Sequence variants of a minibinder against a GON domain-containing protein

The target was a GON domain-containing protein.

Target sequence: MKNRNLVGRCGIYCGACFAYRGNVPKKAIELRNELKKERFRRIATAFEWVGDWSQFTRWLYWLSKLKCDGCQAGGGWPWCPVRKCSQKKGFISCAECEQMPCERLEWITRRYKRWNLQNLERIREVGIDRWLTEQARKVKSGFVAGETVAAIKR

Starting binder sequence: GVDEIMEAMQGMNLKEQKKVMDSASEDQLTQIMDKVFDYIDSAESHFDEAAKTVSKFLIDAYVFGLRN

This is the structural model for those sequences.
Amino acid sequence: MKNRNLVGRCGIYCGACFAYRGNVPKKAIELRNELKKERFRRIATAFEWVGDWSQFTRWLYWLSKLKCDGCQAGGGWPWCPVRKCSQKKGFISCAECEQMPCERLEWITRRYKRWNLQNLERIREVGIDRWLTEQARKVKSGFVAGETVAAIKR
Amino acid sequence: GVDEIMEAMQGMNLKEQKKVMDSASEDQLTQIMDKVFDYIDSAESHFDEAAKTVSKFLIDAYVFGLRN
């Protein structure tokens, strides 16, 4: 099934993003519920050397509250300059823009080692629907956007 | 530059911070996003320096976008 909400204007496939509600948040909800059913707090208290249970459950709760539905659905940073530009020009994505790649994409391109640009080029070649099918297949096979993220060295 | 803008926002309330971000140019927003992700990605190596320029507001707004 093709979900056009997952077309990141900047070339990110939102279905590969950890914050997409079907990814990390879904798993965090499921784990949180299972641990609650098992009343695992009592077990964790008996094994305090493993770690701080309250800090763990705080992180698990935070992850369970992520629920991004994708760039097209208004997910992501409220002031994203790429989204503002794309919307002003009436584009679904930067694949429609003659100035791509542009300076507005640099922070994304650097973070994802050009994965976003490769996606925009692929969208130009095969169209959005074929690209969404390809990306969904990759994610089903285990791909996540984090595999492309460059660490910023100091 | 945007460093001054981000520094000034740390002393503002939520309404003032939102107004600053609403009025920022696309070029300014691009530079701000670069700094926000730099903070997120380099926490172990330059955390203290990045934290001086990235406000809690901007991190919370980023998380808010992920939660909506």

All structures and binding effects were computed rather than measured.

The first mutant carried S45K, at a loop serine with no steady target contact. It was predicted to be a regression from its parent, the starting design, and was dropped. The mutant could not be placed reliably on the target, and the serine's contacts offered no explanation.

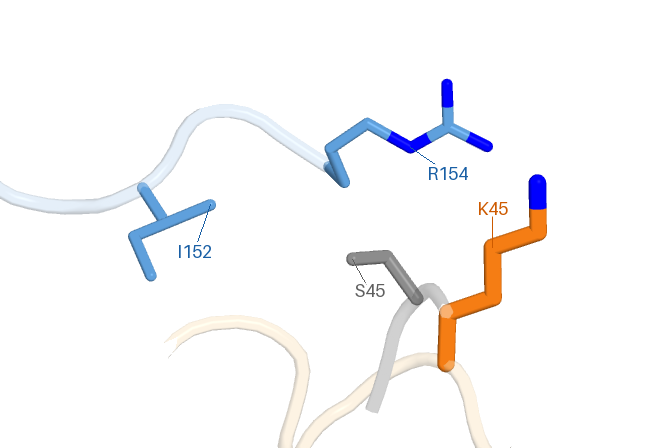
S45K near target I152 and R154, with the old side chain gray, the new one orange and target residues blue. Throughout, dashed lines are the polar contacts of just the one model drawn; only those that persist from model to model count as bonds in the text.

K18Y replaced a helix 2 lysine that only grazed target W79. The mutant was modelled as neither the stronger nor the weaker binder, so the parent stayed. The tyrosine rested against W79, but binder T30 lost contact with target R104, perhaps offsetting any gain.

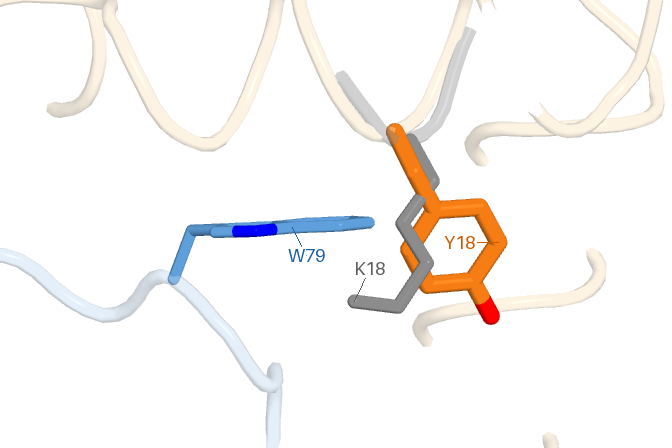
K18Y beside target W79.

E26H, T30N and V63L came together. In helix 3, E26 touched target C85 and formed salt bridges with K88 and R104, while T30 also met R104; in helix 4, V63 touched target W62. The predicted binding outlook was negative, and the parent was kept. No dependable bound arrangement emerged, and no single change could be blamed.

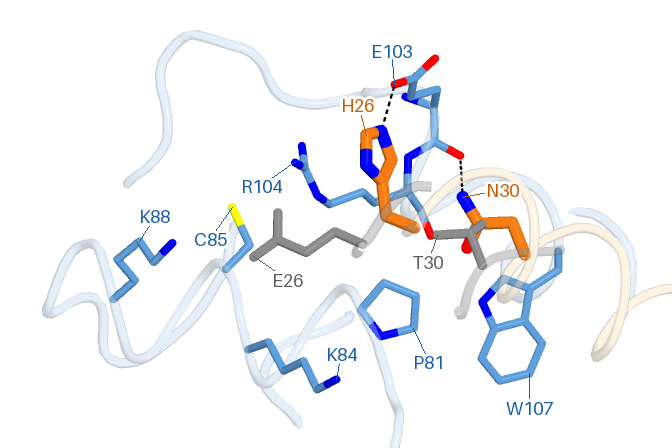
E26H and T30N with target C85, K88, R104 and their neighbours.

The next mutant combined D34S, F37M and R67Y. Binder D34 and F37, in helix 3, both lay against target W107, with D34 also pairing with R110 and F37 touching R111. Loop residue R67 contacted target K65 and L66. The mutant was predicted to bind about as strongly as the parent and was not adopted. S34 hydrogen-bonded to R110, M37 kept the phenylalanine's partners, and Y67 reached target W79. The binder shifted and lost backbone hydrogen bonds to target G76 and K67, so gains and losses may have balanced.

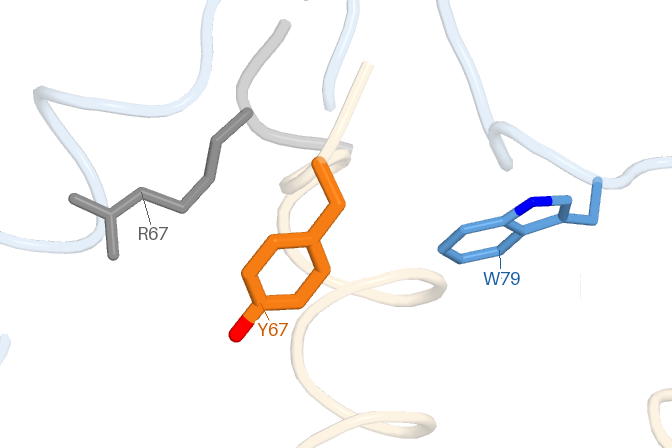
R67Y beside target W79, with the parent superposed on the mutant's pose.

I32W, S45I and V63I altered a helix 3 contact with target W77, the uninvolved loop serine and a helix 4 contact with target W62. Predicted affinity was lower than the parent's, and the set was discarded. The complex could not be modelled with confidence, which left the cause unresolved.

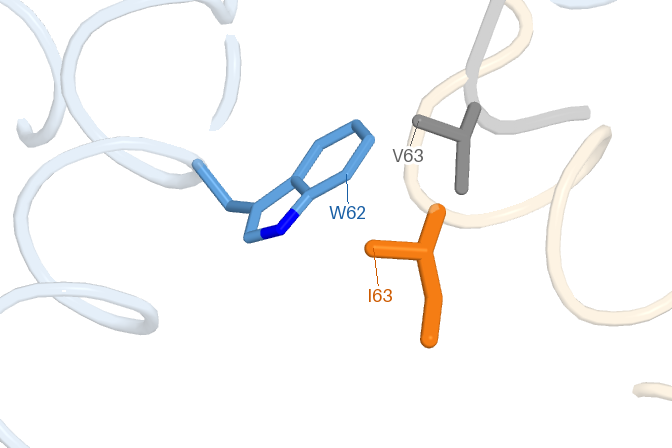
V63I beside target W62.

E26D shortened the helix 3 glutamate that paired with target K88 and R104. The computed result was a regression, so the parent stood. No reliable placement was found. Because aspartate keeps the charge, the longer reach of glutamate may have mattered at this basic patch.

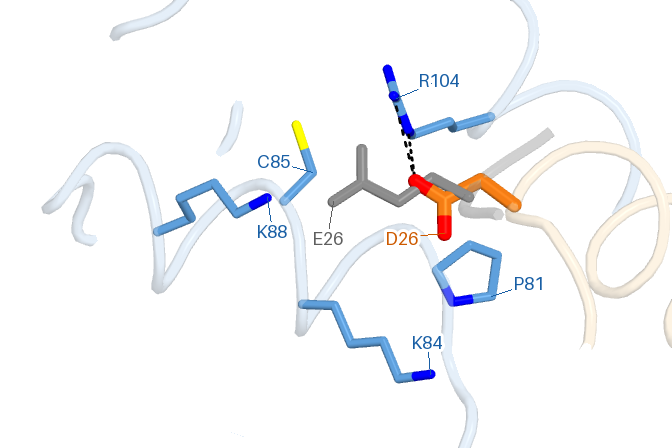
E26D with target P81, K84, C85, K88 and R104.

R67H replaced the loop arginine lying against target K65 and L66. This mutant was predicted to be by far the stronger binder and became the parent. The histidine settled against target P78 and W79 as the binder shifted. Binder K18, E26 and M33 gained contacts with target W79, K84 and P81, respectively, while binder M21 and Y62 left W77 and D34 left W107. A compact ring probably suited the proline and tryptophan surface, although the wider rearrangement may also have contributed.

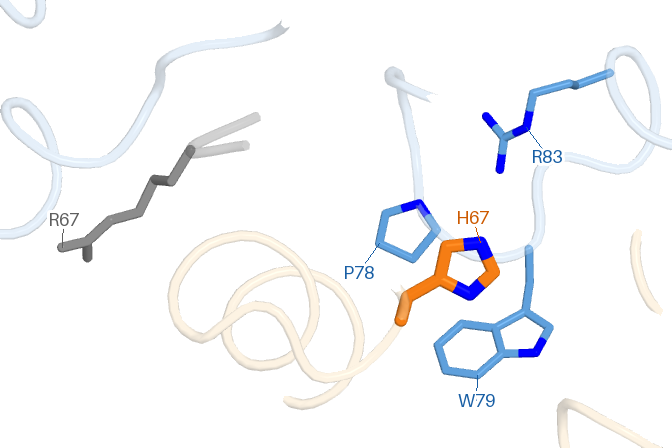
R67H with target P78, W79 and R83, the earlier binder superposed on the mutant's pose.

S42N changed a loop serine that lightly brushed target I152, K153 and R154. The computed outlook was strongly negative, and serine was retained. The mutant had no well-defined bound position. The loop may need a small residue here, but such slight contacts did not explain so large an effect.

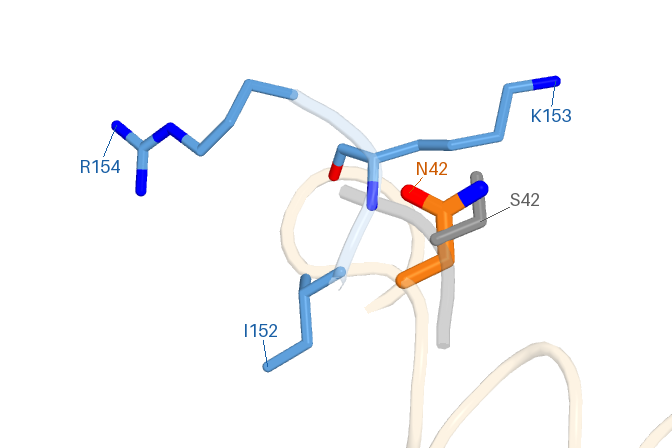
S42N near target I152, K153 and R154.

K18W, L58W and H67D changed three binder residues touching target W79; L58, in helix 4, also met W77, and H67 met P78. The mutant was expected to bind far more weakly than the parent and was dropped. Both new tryptophans kept their predecessors' partners, but D67 made no steady contact, and binder A61 and Y62 parted from P78. Loss of packing around that proline was a plausible cause, though no change was isolated.

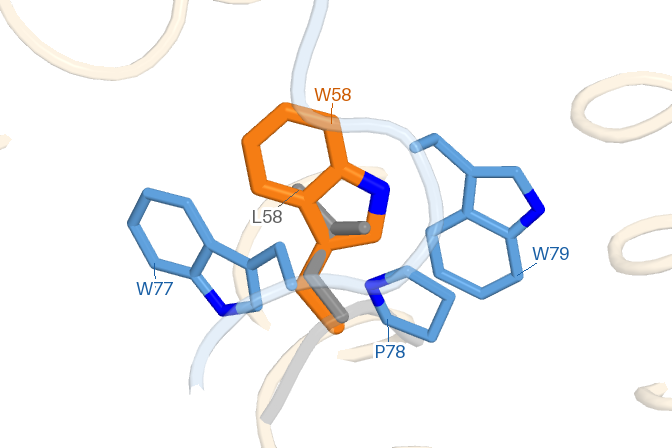
L58W with target W77, P78 and W79.

M33F was paired with Y62W. M33, in helix 3, touched target W77, P81 and W107. Y62, in helix 4, touched target L66, G76 and P78 and hydrogen-bonded to the backbone of K67 and C68. Modelled affinity was higher than the parent's, and both changes were carried forward. F33 kept the methionine's partners and added target W79 and C80. Binder W62 contacted target A19, L66, W77 and P78 and retained the bond to K67. Larger aromatic surfaces probably filled this nonpolar region better, although binder D34 now lay near the like-charged target E106. The credit could not be divided between the changes.

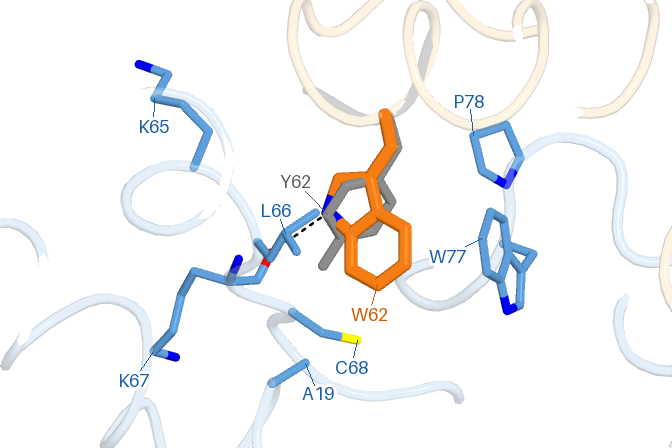
Y62W with target A19, L66, K67, W77, P78 and nearby residues.

L29Y, S42M and N68W were tested together. L29, in helix 3, sat against target W79, P81 and K84. In the binder's loops, S42 skimmed target I152 and K153, and N68 skimmed W79 and K84. The prediction was a large regression, leaving the parent in place. No trustworthy complex was obtained. All three side chains grew, so crowding was possible, but its location was unknown.

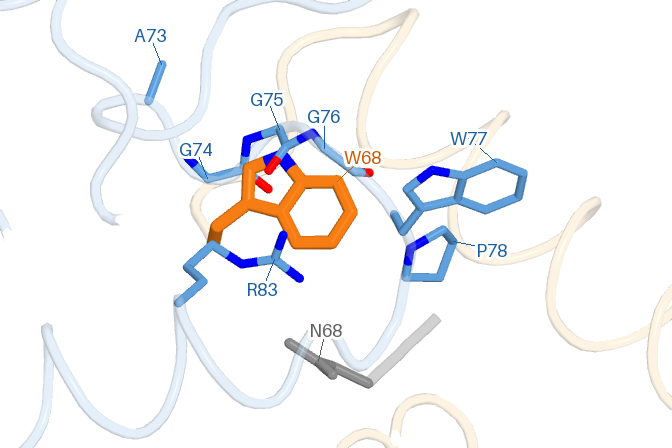
N68W near target residues A73 to P78 and R83, with the mutant superposed on the parent's pose.

E26Q, T30D and F37I all lay in helix 3. E26 touched target K84 and C85, T30 touched P81 and hydrogen-bonded to R104, and F37 met target W77, W107 and R111. The mutant was computed to be much the weaker binder and was set aside. In a shifted pose, Q26 hydrogen-bonded to the target backbone at P81 and C85, and D30 formed a salt bridge with R104. However, I37 reached only W107, binder D27 lost its salt bridge with R104, and binder L29 left P81. The new polar contacts apparently did not repay these losses.

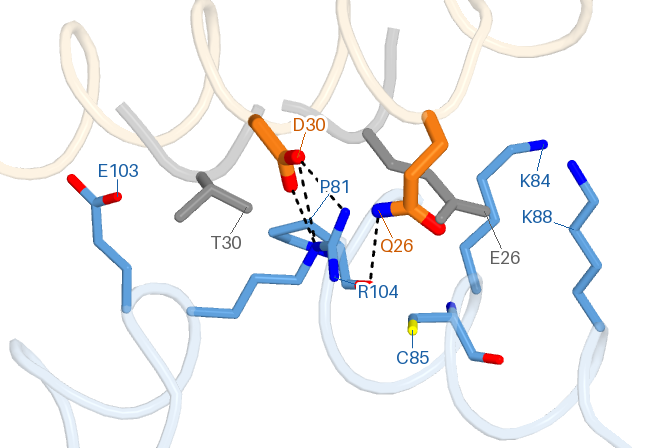
E26Q and T30D with target P81, K84, C85, K88, E103 and R104.

S55A, L58I and I59A fell in helix 4, where S55 had no steady target partner, L58 touched target W77, and I59 touched target W62 and W77. The predicted outlook was positive, and this mutant became the parent. A55 still made no steady contact, I58 met both W77 and W79, and A59 kept only target W62. Binder F64 gained a contact with target Y61. Alanine favors helices, and the altered side chains may have seated this helix better, but their separate effects were unknown.

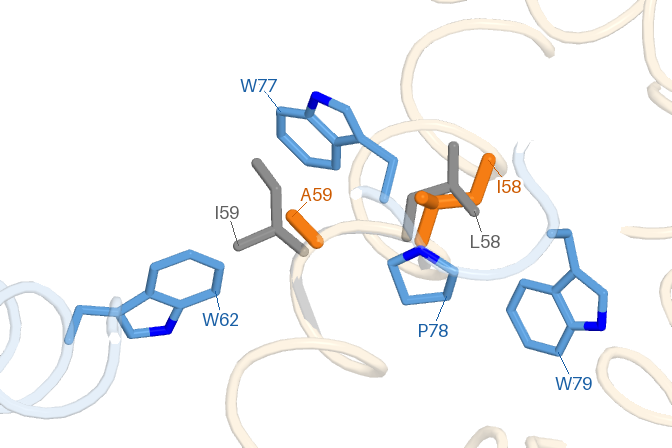
L58I and I59A with target W62, W77, P78 and W79.

D22M and F33Y replaced the helix 2 aspartate that hydrogen-bonded to target W79 and the phenylalanine among target W77, W79, C80, P81 and W107. The mutant was predicted to bind far more weakly than the parent and was rejected. Its position on the target was uncertain. Removing the hydrogen bond, burying a hydroxyl in nonpolar surroundings, or both could have been responsible.

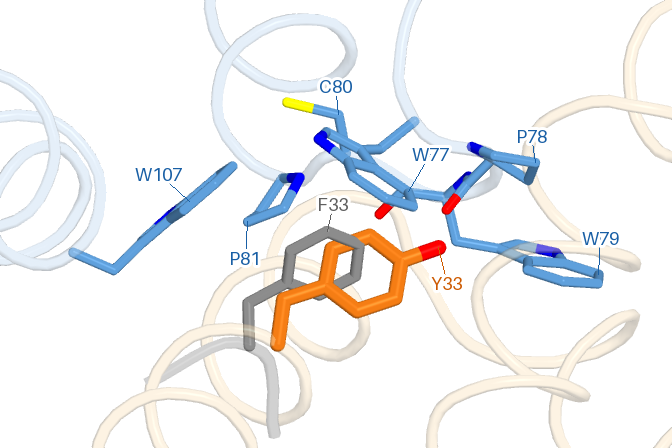
F33Y among target W77 to P81 and W107, with the mutant superposed on the parent's pose.

F57M exchanged a helix 4 ring that rested on target W79. Computed affinity was lower, so the parent was retained. Methionine still touched W79, and binder K18 regained contact with it. A flexible chain probably matched the flat indole less well than an aromatic ring did.

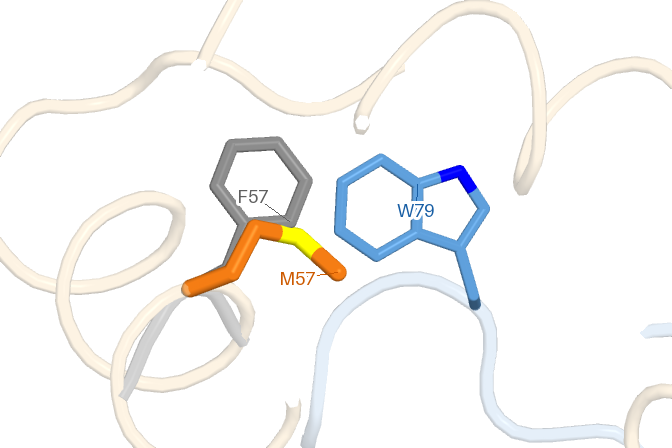
F57M beside target W79.

F33A removed the helix 3 ring that contacted target W77, W79, C80, P81 and W107. It was modelled as a large regression from the parent and was not kept. Alanine reached only W77 and W107, while binder A61 and W62 lost target P78 and A19, respectively. The small side chain likely left a hydrophobic pocket underfilled.

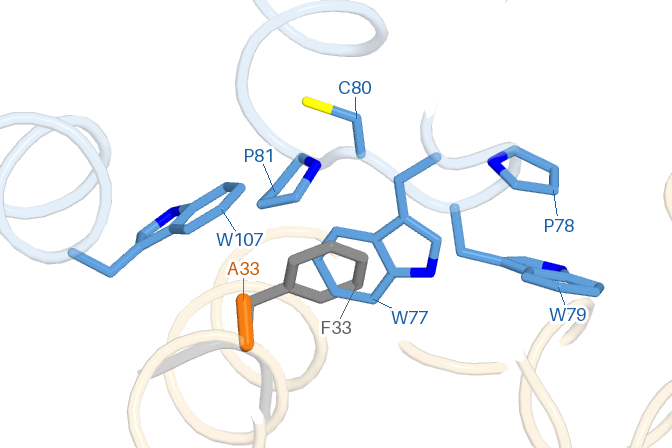
F33A among target W77 to P81 and W107.

A24Q lengthened a loop residue in marginal contact with target K84. The mutant was predicted to be neither stronger nor weaker, and the parent remained. Glutamine found no steady partner, suggesting that this position contributed little.

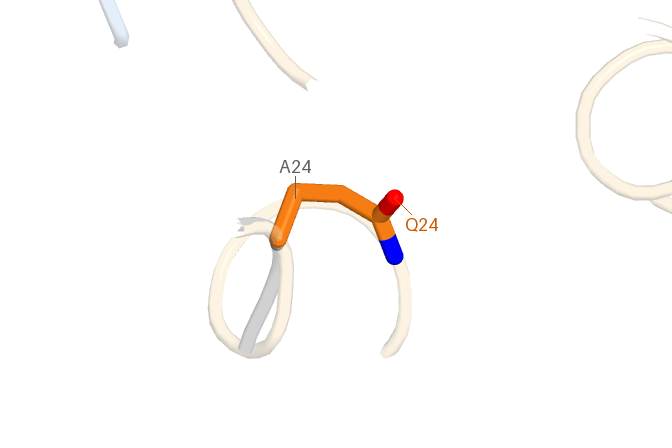
A24Q, with no target residue near enough to be drawn.

I58K placed a charge at the helix 4 position lying against target W77 and W79. The modelled outlook was strongly negative, and isoleucine was kept. Lysine only grazed target W77 and P78, binder D41 and A43 lost their backbone hydrogen bonds to target K153, and binder F64 left target Y61. The tryptophan surface probably offered too little to compensate for desolvating a charge.

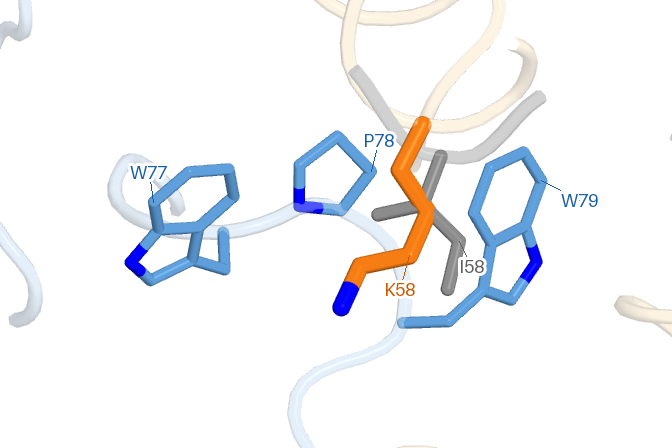
I58K with target W77, P78 and W79.

The best design overall carried M33F, S55A, L58I, I59A, Y62W and R67H. It was predicted to bind far better than the starting design, with a confidently modelled interface.

Final binder sequence: GVDEIMEAMQGMNLKEQKKVMDSASEDQLTQIFDKVFDYIDSAESHFDEAAKTVAKFIADAWVFGLHN

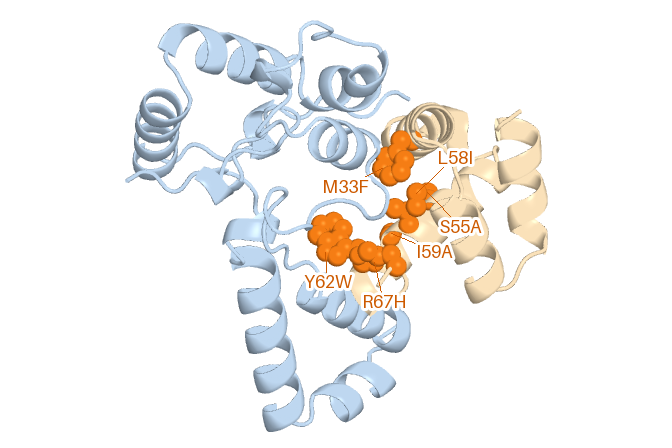
The final complex, with the target pale blue, the binder pale orange and side chains that differ from the start as orange spheres.

Taken together, the predictions favored close nonpolar packing around the target's W77 to P81 segment and W107. On the binder, this meant phenylalanine at 33 and 57, an aliphatic residue such as isoleucine at 58, and histidine at 67. Tryptophan at 62 and alanines at 55 and 59 were favored as parts of combined changes. Binder L29 and F37 extended the packing, and D22 hydrogen-bonded to target W79, though none was varied alone.

Around this core, the favored design set acidic residues against the target's basic ones, with binder D27, D34 and D41 pairing with target R104, R110 and R111, respectively. Glutamate was preferred to aspartate at binder position 26, and serine to the replacements tried at 42 and 45. The predictions argued against alanine at 33, methionine at 57 and lysine at 58, and showed no benefit from tyrosine at 18 or glutamine at 24.